The target is a four-helix bundle copper-binding protein from Bacteroidota, or possibly one domain of it.

Target sequence: MVNEKYKSCIDACNACIVSCKSCQKMCTQMDAKKMARCIQLCKECVSICRASSQLMTLDSESATAICKECAIICTKCAEECNKHDMADCKKCATACLKTAMLCNEM

Starting binder: EEPSSSSRIISLVKDIIDELRSRGANPEISRDIIGSLIKLLFFLFRSEDDSEEEEDADDDDDAAADLGLDADQFIVLLRLA

All structures and binding effects here are computed, and none has been tested experimentally.

## Design 1

Does p.Asp32Ser + p.Lys39Leu + p.Phe43Tyr damage binding? It doesn't; predicted binding is stable. Ser32 gains a hydrogen bond to target Gln54, but binder Ser36 leaves target Arg50. Tyr43 repeats phenylalanine's contacts, and position 39 still only grazes the target. The starting binder remains the incumbent, the best so far.

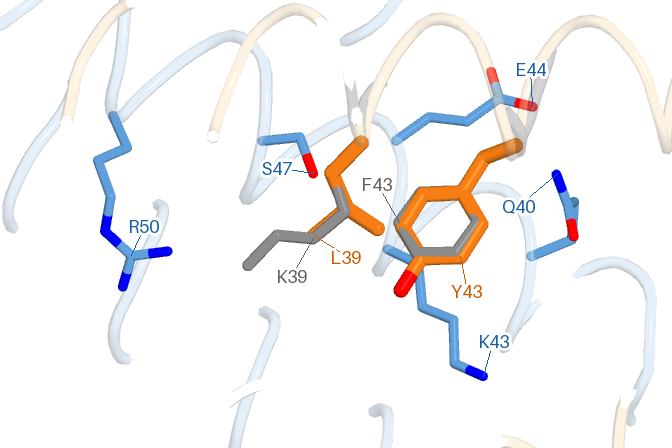
Substitutions p.Phe43Tyr + p.Lys39Leu near target Lys43, Glu44 and Ser47, with old side chains gray, new ones orange and target residues blue. Here and below, any dashes link polar atoms that lie close in one sampled model; the text follows the consensus of the predictions, so the two can differ.

## Design 2

Is p.Arg23Lys + p.Ile33Arg + p.Leu40Phe + p.Leu44Phe affinity-enhancing, affinity-reducing or neutral? Sharply affinity-reducing, by prediction. No reliable pose emerges. The incumbent's Ile33 rests against target Gln54 and Leu55, and its Leu40 against target Ile48 and Ile73; these largely greasy spots may resist charge or altered shape.

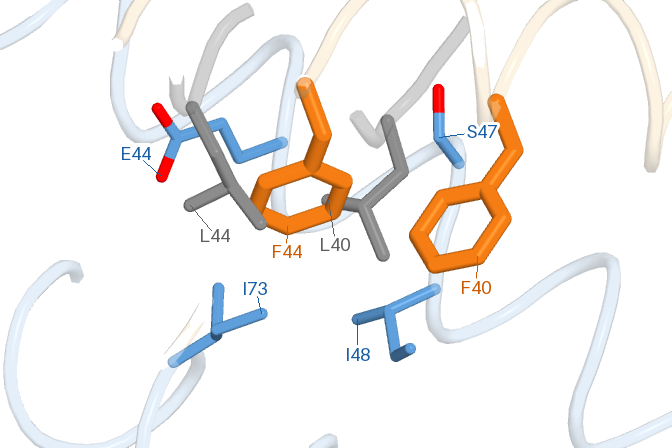
Substitutions p.Leu40Phe + p.Leu44Phe near target Glu44, Ile48 and Ile73.

## Design 3

Does p.Glu2Pro + p.Lys39Leu + p.Asp70Ser + p.Leu77Val favor binding or disfavor it? Neither, the predictions suggest. Position 39 brushes target Ser47 either way, and the others make no lasting contact.

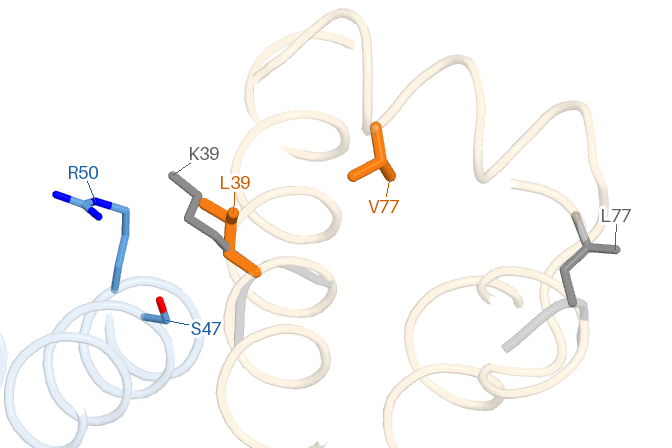
Substitutions p.Lys39Leu + p.Leu77Val, with target Ser47 and Arg50.

## Design 4

Would swapping the incumbent for p.Glu19Leu + p.Asp32Arg + p.Ile33Met + p.Leu44Arg improve our hit? No, a large predicted setback, with the binder's placement uncertain. Leucine cannot reproduce Glu19's hydrogen bonds to target Ser60 and the Glu61 backbone, which may be part of the cost.

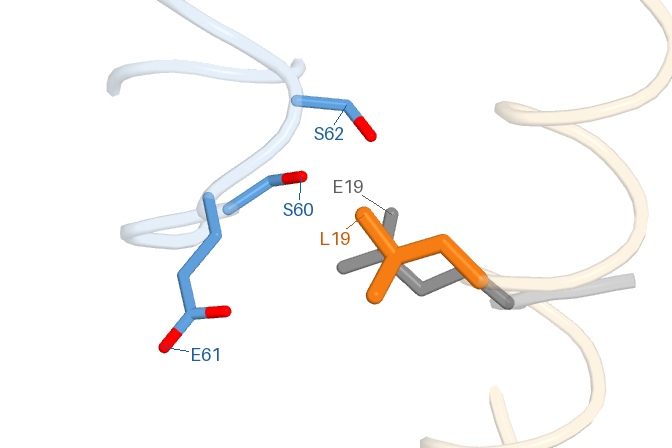
Substitution p.Glu19Leu near target Ser60, Glu61 and Ser62.

## Design 5

After p.Leu12His + p.Asp15Ile + p.Glu19Ser + p.Phe43Leu, how well does the binder bind? Less well than before, as modeled. His12 trades leucine's nonpolar contact with target Ala65 and Ile66 for a hydrogen bond to target Glu69. The short Ser19 loses glutamate's hydrogen bonds, and binder Arg23 releases the target's Leu58 backbone. Leu43 keeps phenylalanine's contacts, so helix 1 is the likelier cause.

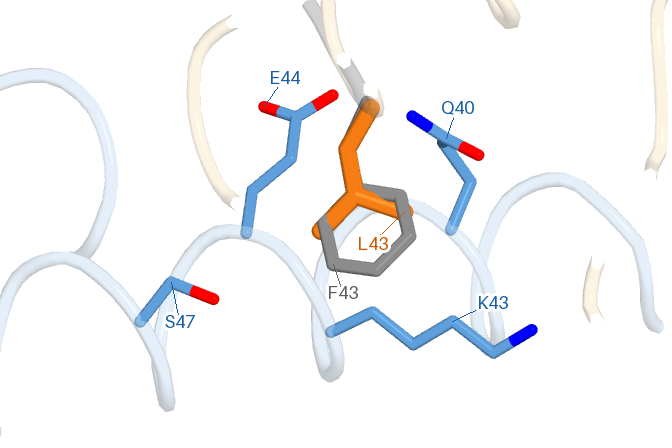
Substitution p.Phe43Leu near target Gln40, Lys43 and Glu44.

## Design 6

Does p.Arg8Met + p.Glu19Lys + p.Leu40Val + p.Arg46Glu harm binding? It does; predicted binding suffers badly, and no pose is trustworthy. Methionine cannot form Arg8's salt bridge to target Glu69, and valine has less reach than Leu40. Lys19 and Glu46 could relieve repulsion from target Glu61 and Lys43, respectively, but any benefit appears overwhelmed.

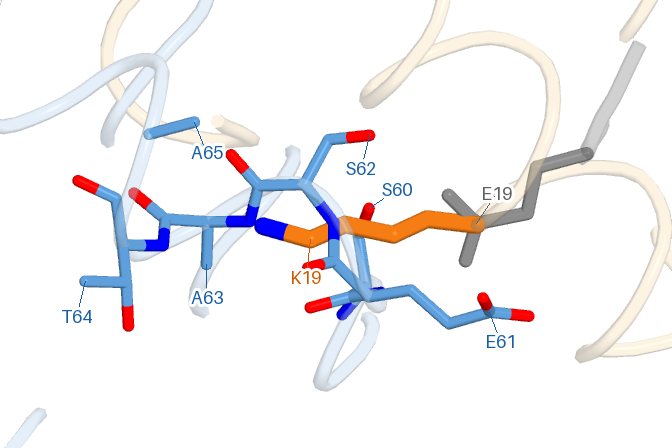
Substitution p.Glu19Lys, laid onto the earlier design's pose, near target Ser60 and Glu61.

## Design 7

How would you classify p.Ile16Trp + p.Glu19Phe + p.Asp32Glu + p.Ile33Phe? Strongly affinity-reducing, by prediction. The incumbent's Ile16 and Ile33 both lean on target Leu55, so bulky rings may crowd it. Without a dependable pose, that remains conjecture.

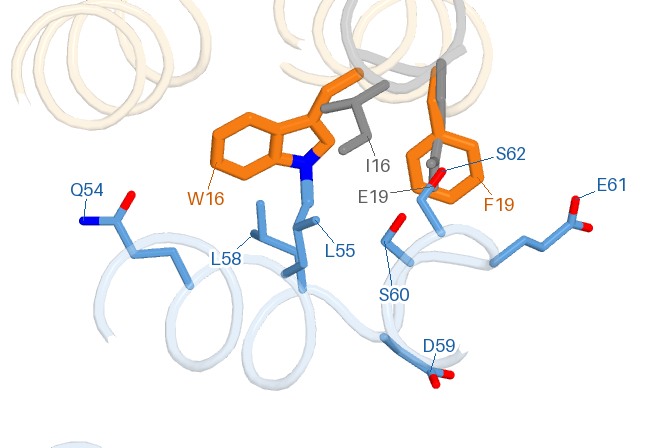
Substitutions p.Glu19Phe + p.Ile16Trp near target Leu55, Ser60 and Ser62.

## Design 8

Is binding favored or disfavored by p.Asp32Ser + p.Phe43Arg + p.Asp58Phe? Neither, in the models. Ser32 again bonds to target Gln54, while binder Ser36 loses contacts. Arg43 keeps the hydrogen bond to target Gln40 despite the like charge of target Lys43. That bond uses the binder's backbone, perhaps explaining the tolerance. Phe58 stays outside the interface.

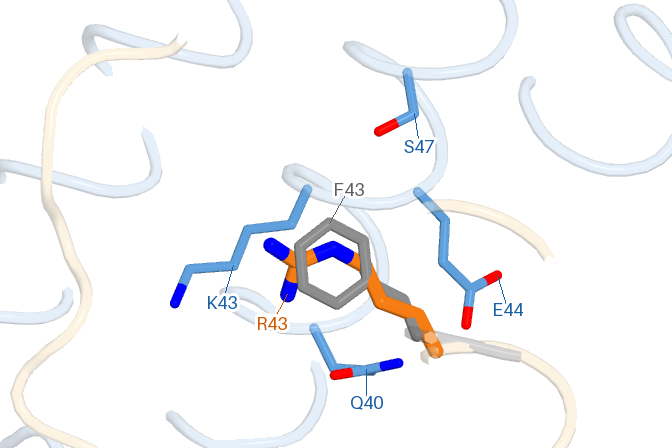
Substitution p.Phe43Arg near target Gln40, Lys43 and Glu44.

## Design 9

Would p.Ser5Pro + p.Arg8Lys + p.Glu19Phe + p.Phe43Tyr improve on the incumbent? No, a predicted setback. Lys8 touches target Glu69 without arginine's salt bridge, and Pro5 loses serine's faint contact there. Phe19 lies against target Leu58 and Ser60 but lacks glutamate's hydrogen bonds. The missing polar links plausibly account for the decline.

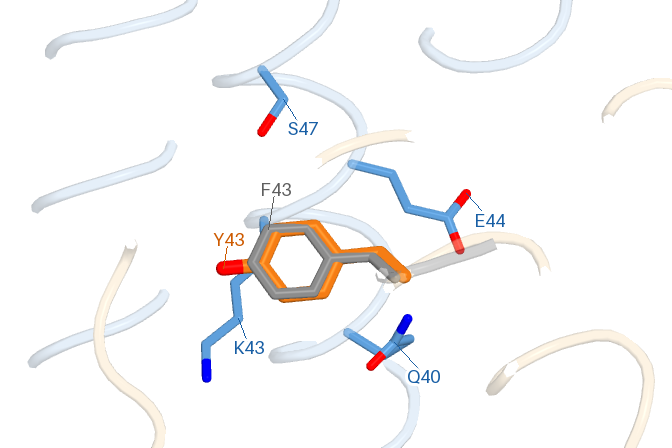
Substitution p.Phe43Tyr near target Gln40, Lys43 and Glu44.

## Design 10

How well does p.Ser5Phe + p.Glu19Arg + p.Ile29Pro + p.Ile33Arg bind? Far less well, by prediction, with no convincing placement. Binder Glu19 and Ile33 are both displaced again, and proline may distort helix 2. Their separate effects cannot be untangled.

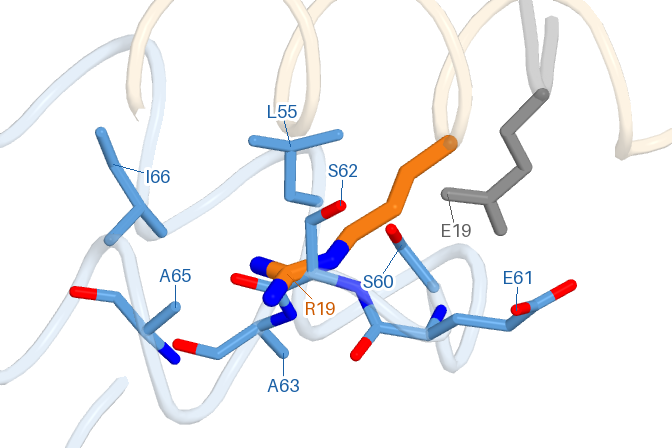
Substitution p.Glu19Arg, laid onto the earlier design's pose, near target Ser60, Glu61 and Ser62.

## Design 11

Does p.Ile33Val + p.Ser36Leu + p.Phe43Tyr + p.Leu44Phe weaken binding? It does; modeled binding suffers. Val33 and Leu36 keep their predecessors' partners, and Phe44 even reaches target Ile73. Tyr43 loses the backbone bond to target Gln40, though it retains that bond in earlier designs. The contacts explain this only partly.

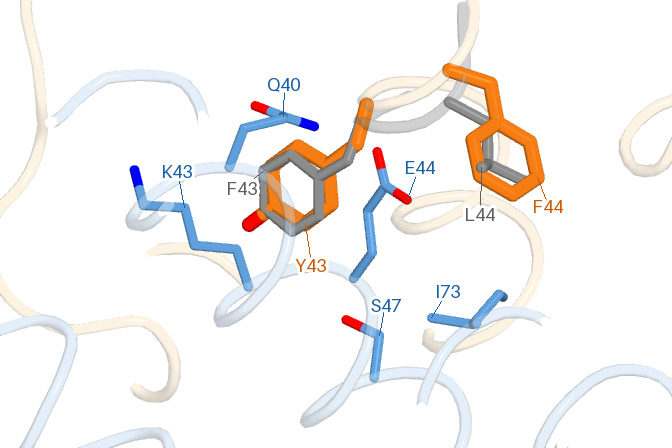
Substitutions p.Phe43Tyr + p.Leu44Phe near target Gln40, Glu44 and Ile73.

## Design 12

Does p.Leu12Ile + p.Ser36Ala + p.Leu37Ser + p.Leu44Ile enhance affinity, reduce it or leave it alone? It reduces predicted affinity. Ile12 preserves leucine's contacts, but Ala36, Ser37 and Ile44 lose target Arg50, Ala51 and Glu44, respectively. Binder Leu40 also slips off target Ile73. Thinner packing along helix 2 is a reasonable explanation.

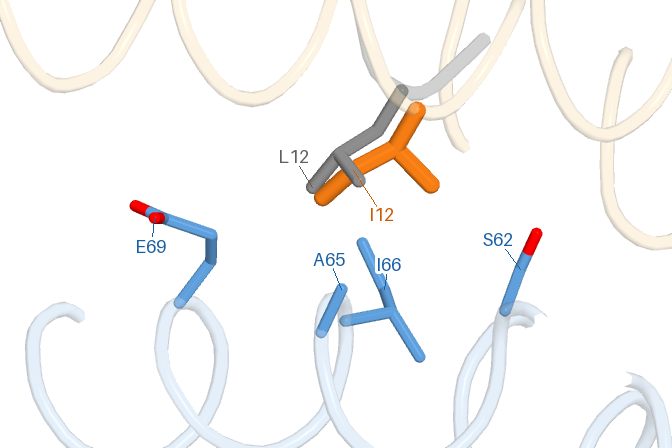
Substitution p.Leu12Ile near target Ala65 and Ile66.

## Design 13

Does p.Ser4Thr + p.Ser5Gln + p.Lys39Leu + p.Phe43Leu favor binding? It does, according to the models. Where Ser5 merely skims target Glu69, the longer Gln5 hydrogen-bonds to its side chain and backbone and meets target Ile73. Leu43 adds packing against target Gln40, and binder Leu37 reaches target Ile66. Thr4 and Leu39 contribute little contact. Gln5 is a plausible driver, though never tested alone. This design becomes the incumbent.

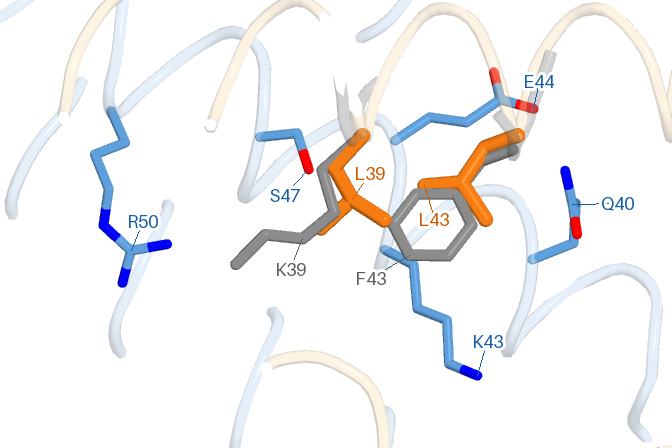
Substitutions p.Phe43Leu + p.Lys39Leu near target Gln40, Lys43 and Ser47.

## Design 14

Would replacing the new incumbent with p.Ser7Glu + p.Asp32Ser + p.Ser36Asp + p.Ser47Ala improve our hit? Yes, a predicted improvement. Asp36 turns serine's glancing contact into a salt bridge with the positively charged target Arg50. Ser32 bonds to target Gln54, as it does in earlier neutral designs, while binder Glu7 and Ala47 make little or no contact. The salt bridge is therefore the likeliest explanation. All these substitutions carry forward.

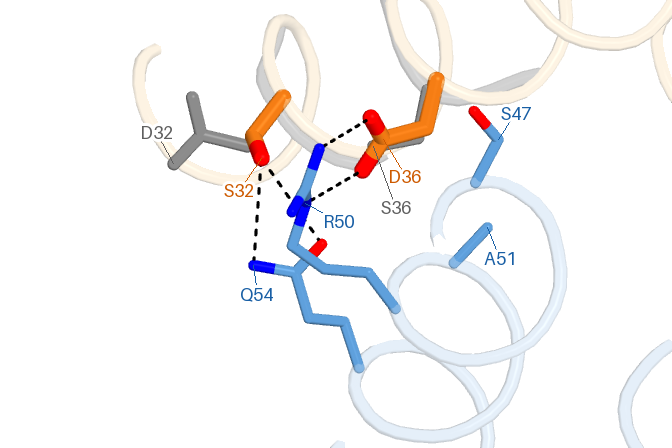
Substitutions p.Ser36Asp + p.Asp32Ser near target Arg50 and Gln54.

## Design 15

After p.Ile33Val + p.Asp36Thr + p.Leu40Phe + p.Leu43Val, how does binding compare? It is predicted to be much weaker. Uncharged Thr36 bonds to target Gln54 but forfeits the salt bridge, and the shorter Val43 packs less against target Gln40. Val33 and Phe40 retain their predecessors' partners, although touching the same residues need not mean fitting equally well.

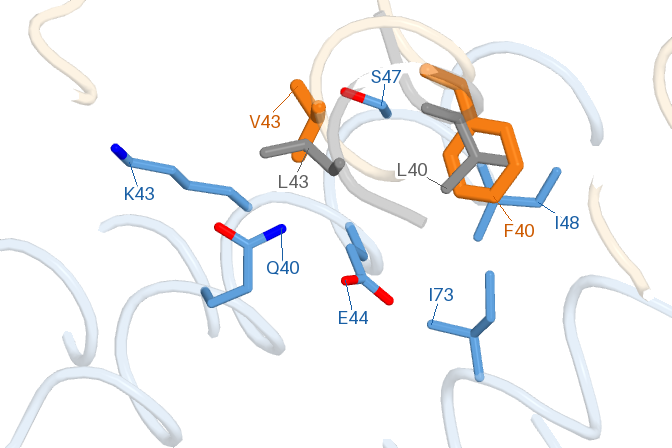
Substitutions p.Leu43Val + p.Leu40Phe near target Gln40, Ile48 and Ile73.

## Design 16

Does p.Ser32Ile + p.Leu40His + p.Leu44Gln damage binding? It does; predicted binding falls steeply. Ile32 gives up the hydrogen bond to target Gln54, and Gln44 stays marginal. His40 gains bonds to target Ser47 and the Glu44 backbone but puts a polar ring against target Ile48 and Ile73. As with phenylalanine and valine, it may match this patch less well than leucine.

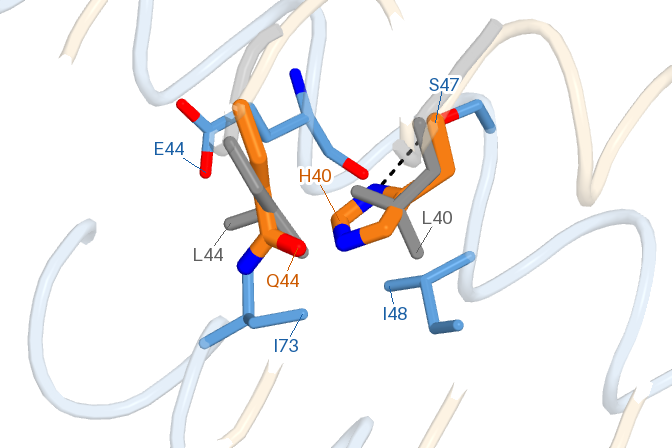
Substitutions p.Leu40His + p.Leu44Gln near target Ser47, Ile48 and Ile73.

## Design 17

Is p.Asp15Glu + p.Glu52Phe + p.Asp66Ala + p.Gln73Glu enhancing, reducing or neutral for affinity? Neutral, as computed. Glu15 only brushes target Ser62, as aspartate does, and the other positions have no stable target contact. The incumbent stays.

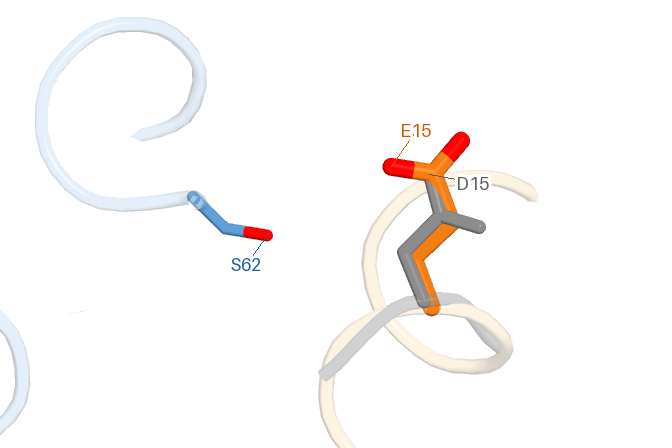
Substitution p.Asp15Glu beside target Ser62.

## Design 18

Does p.Asp15Glu + p.Ala25Ile + p.Phe74Lys favor binding or disfavor it? Favors it, by prediction. In a binder loop, Ile25 reaches target Leu58, which alanine does not, while binder Arg23 stops packing there. Repulsion between binder Glu19 and target Glu61 also disappears. Glu15 remains peripheral and Lys74 makes no steady contact, so the new hydrophobic pairing probably helps, though it is not isolated. This design becomes the incumbent.

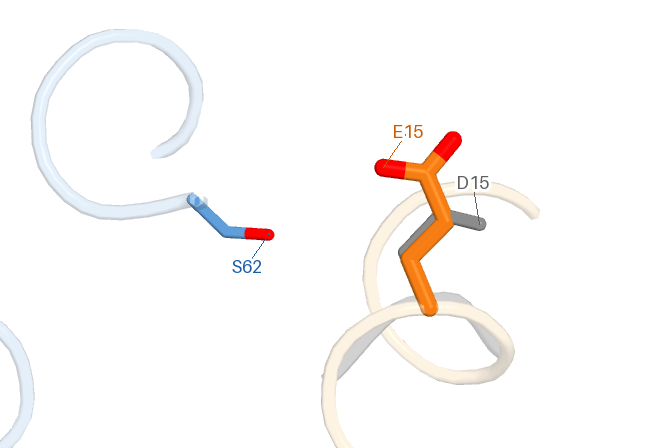
Substitution p.Asp15Glu next to target Ser62.

## What the target wants

Design 18, which inherits the substitutions of designs 13 and 14, is the overall best. Its modeled interface is confident and its predicted binding far better than the starting binder's.

Final binder: EEPTQSERIISLVKEIIDELRSRGINPEISRSIIGDLILLLFLLFRAEDDSEEEEDADDDDDAAADLGLDADQKIVLLRLA

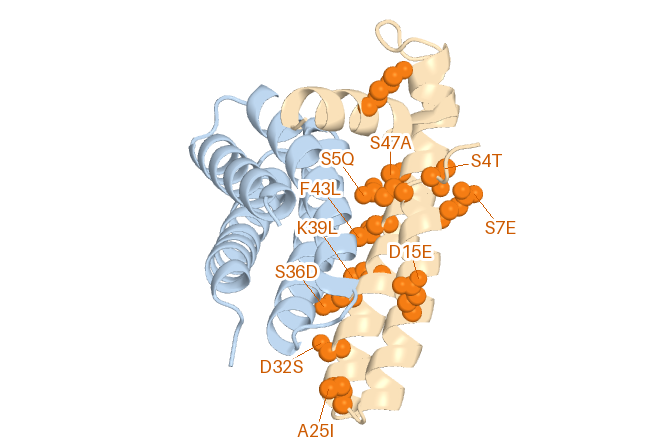
The final complex, with the target pale blue, the binder pale orange and side chains that differ from the start as orange spheres.

The predictions favor an aliphatic center. Binder Leu12 and Leu37 cover target Ala65, Ile66 and Ala51; binder Ile16 and Ile33 share target Leu55; and binder Leu40 meets target Ile48 and Ile73. Binder Ile25 extends this surface to target Leu58.

Around it, they favor well-matched polar groups: binder Gln5 and Arg8 for target Glu69, binder Glu19 for target Ser60 and the Glu61 backbone, binder Arg23 for the target's Leu58 backbone, and binder Asp36 for target Arg50. Binder position 43 tolerates several side chains, with leucine retained, and the substitutions tried in helix 3 add no contacts.

They disfavor rings or polar groups in the aliphatic center, and losing the salt bridges. Every design replacing binder Glu19, Ile33, Leu40 or Leu44 fares worse, although each also changes other positions, so no single substitution is established as the cause.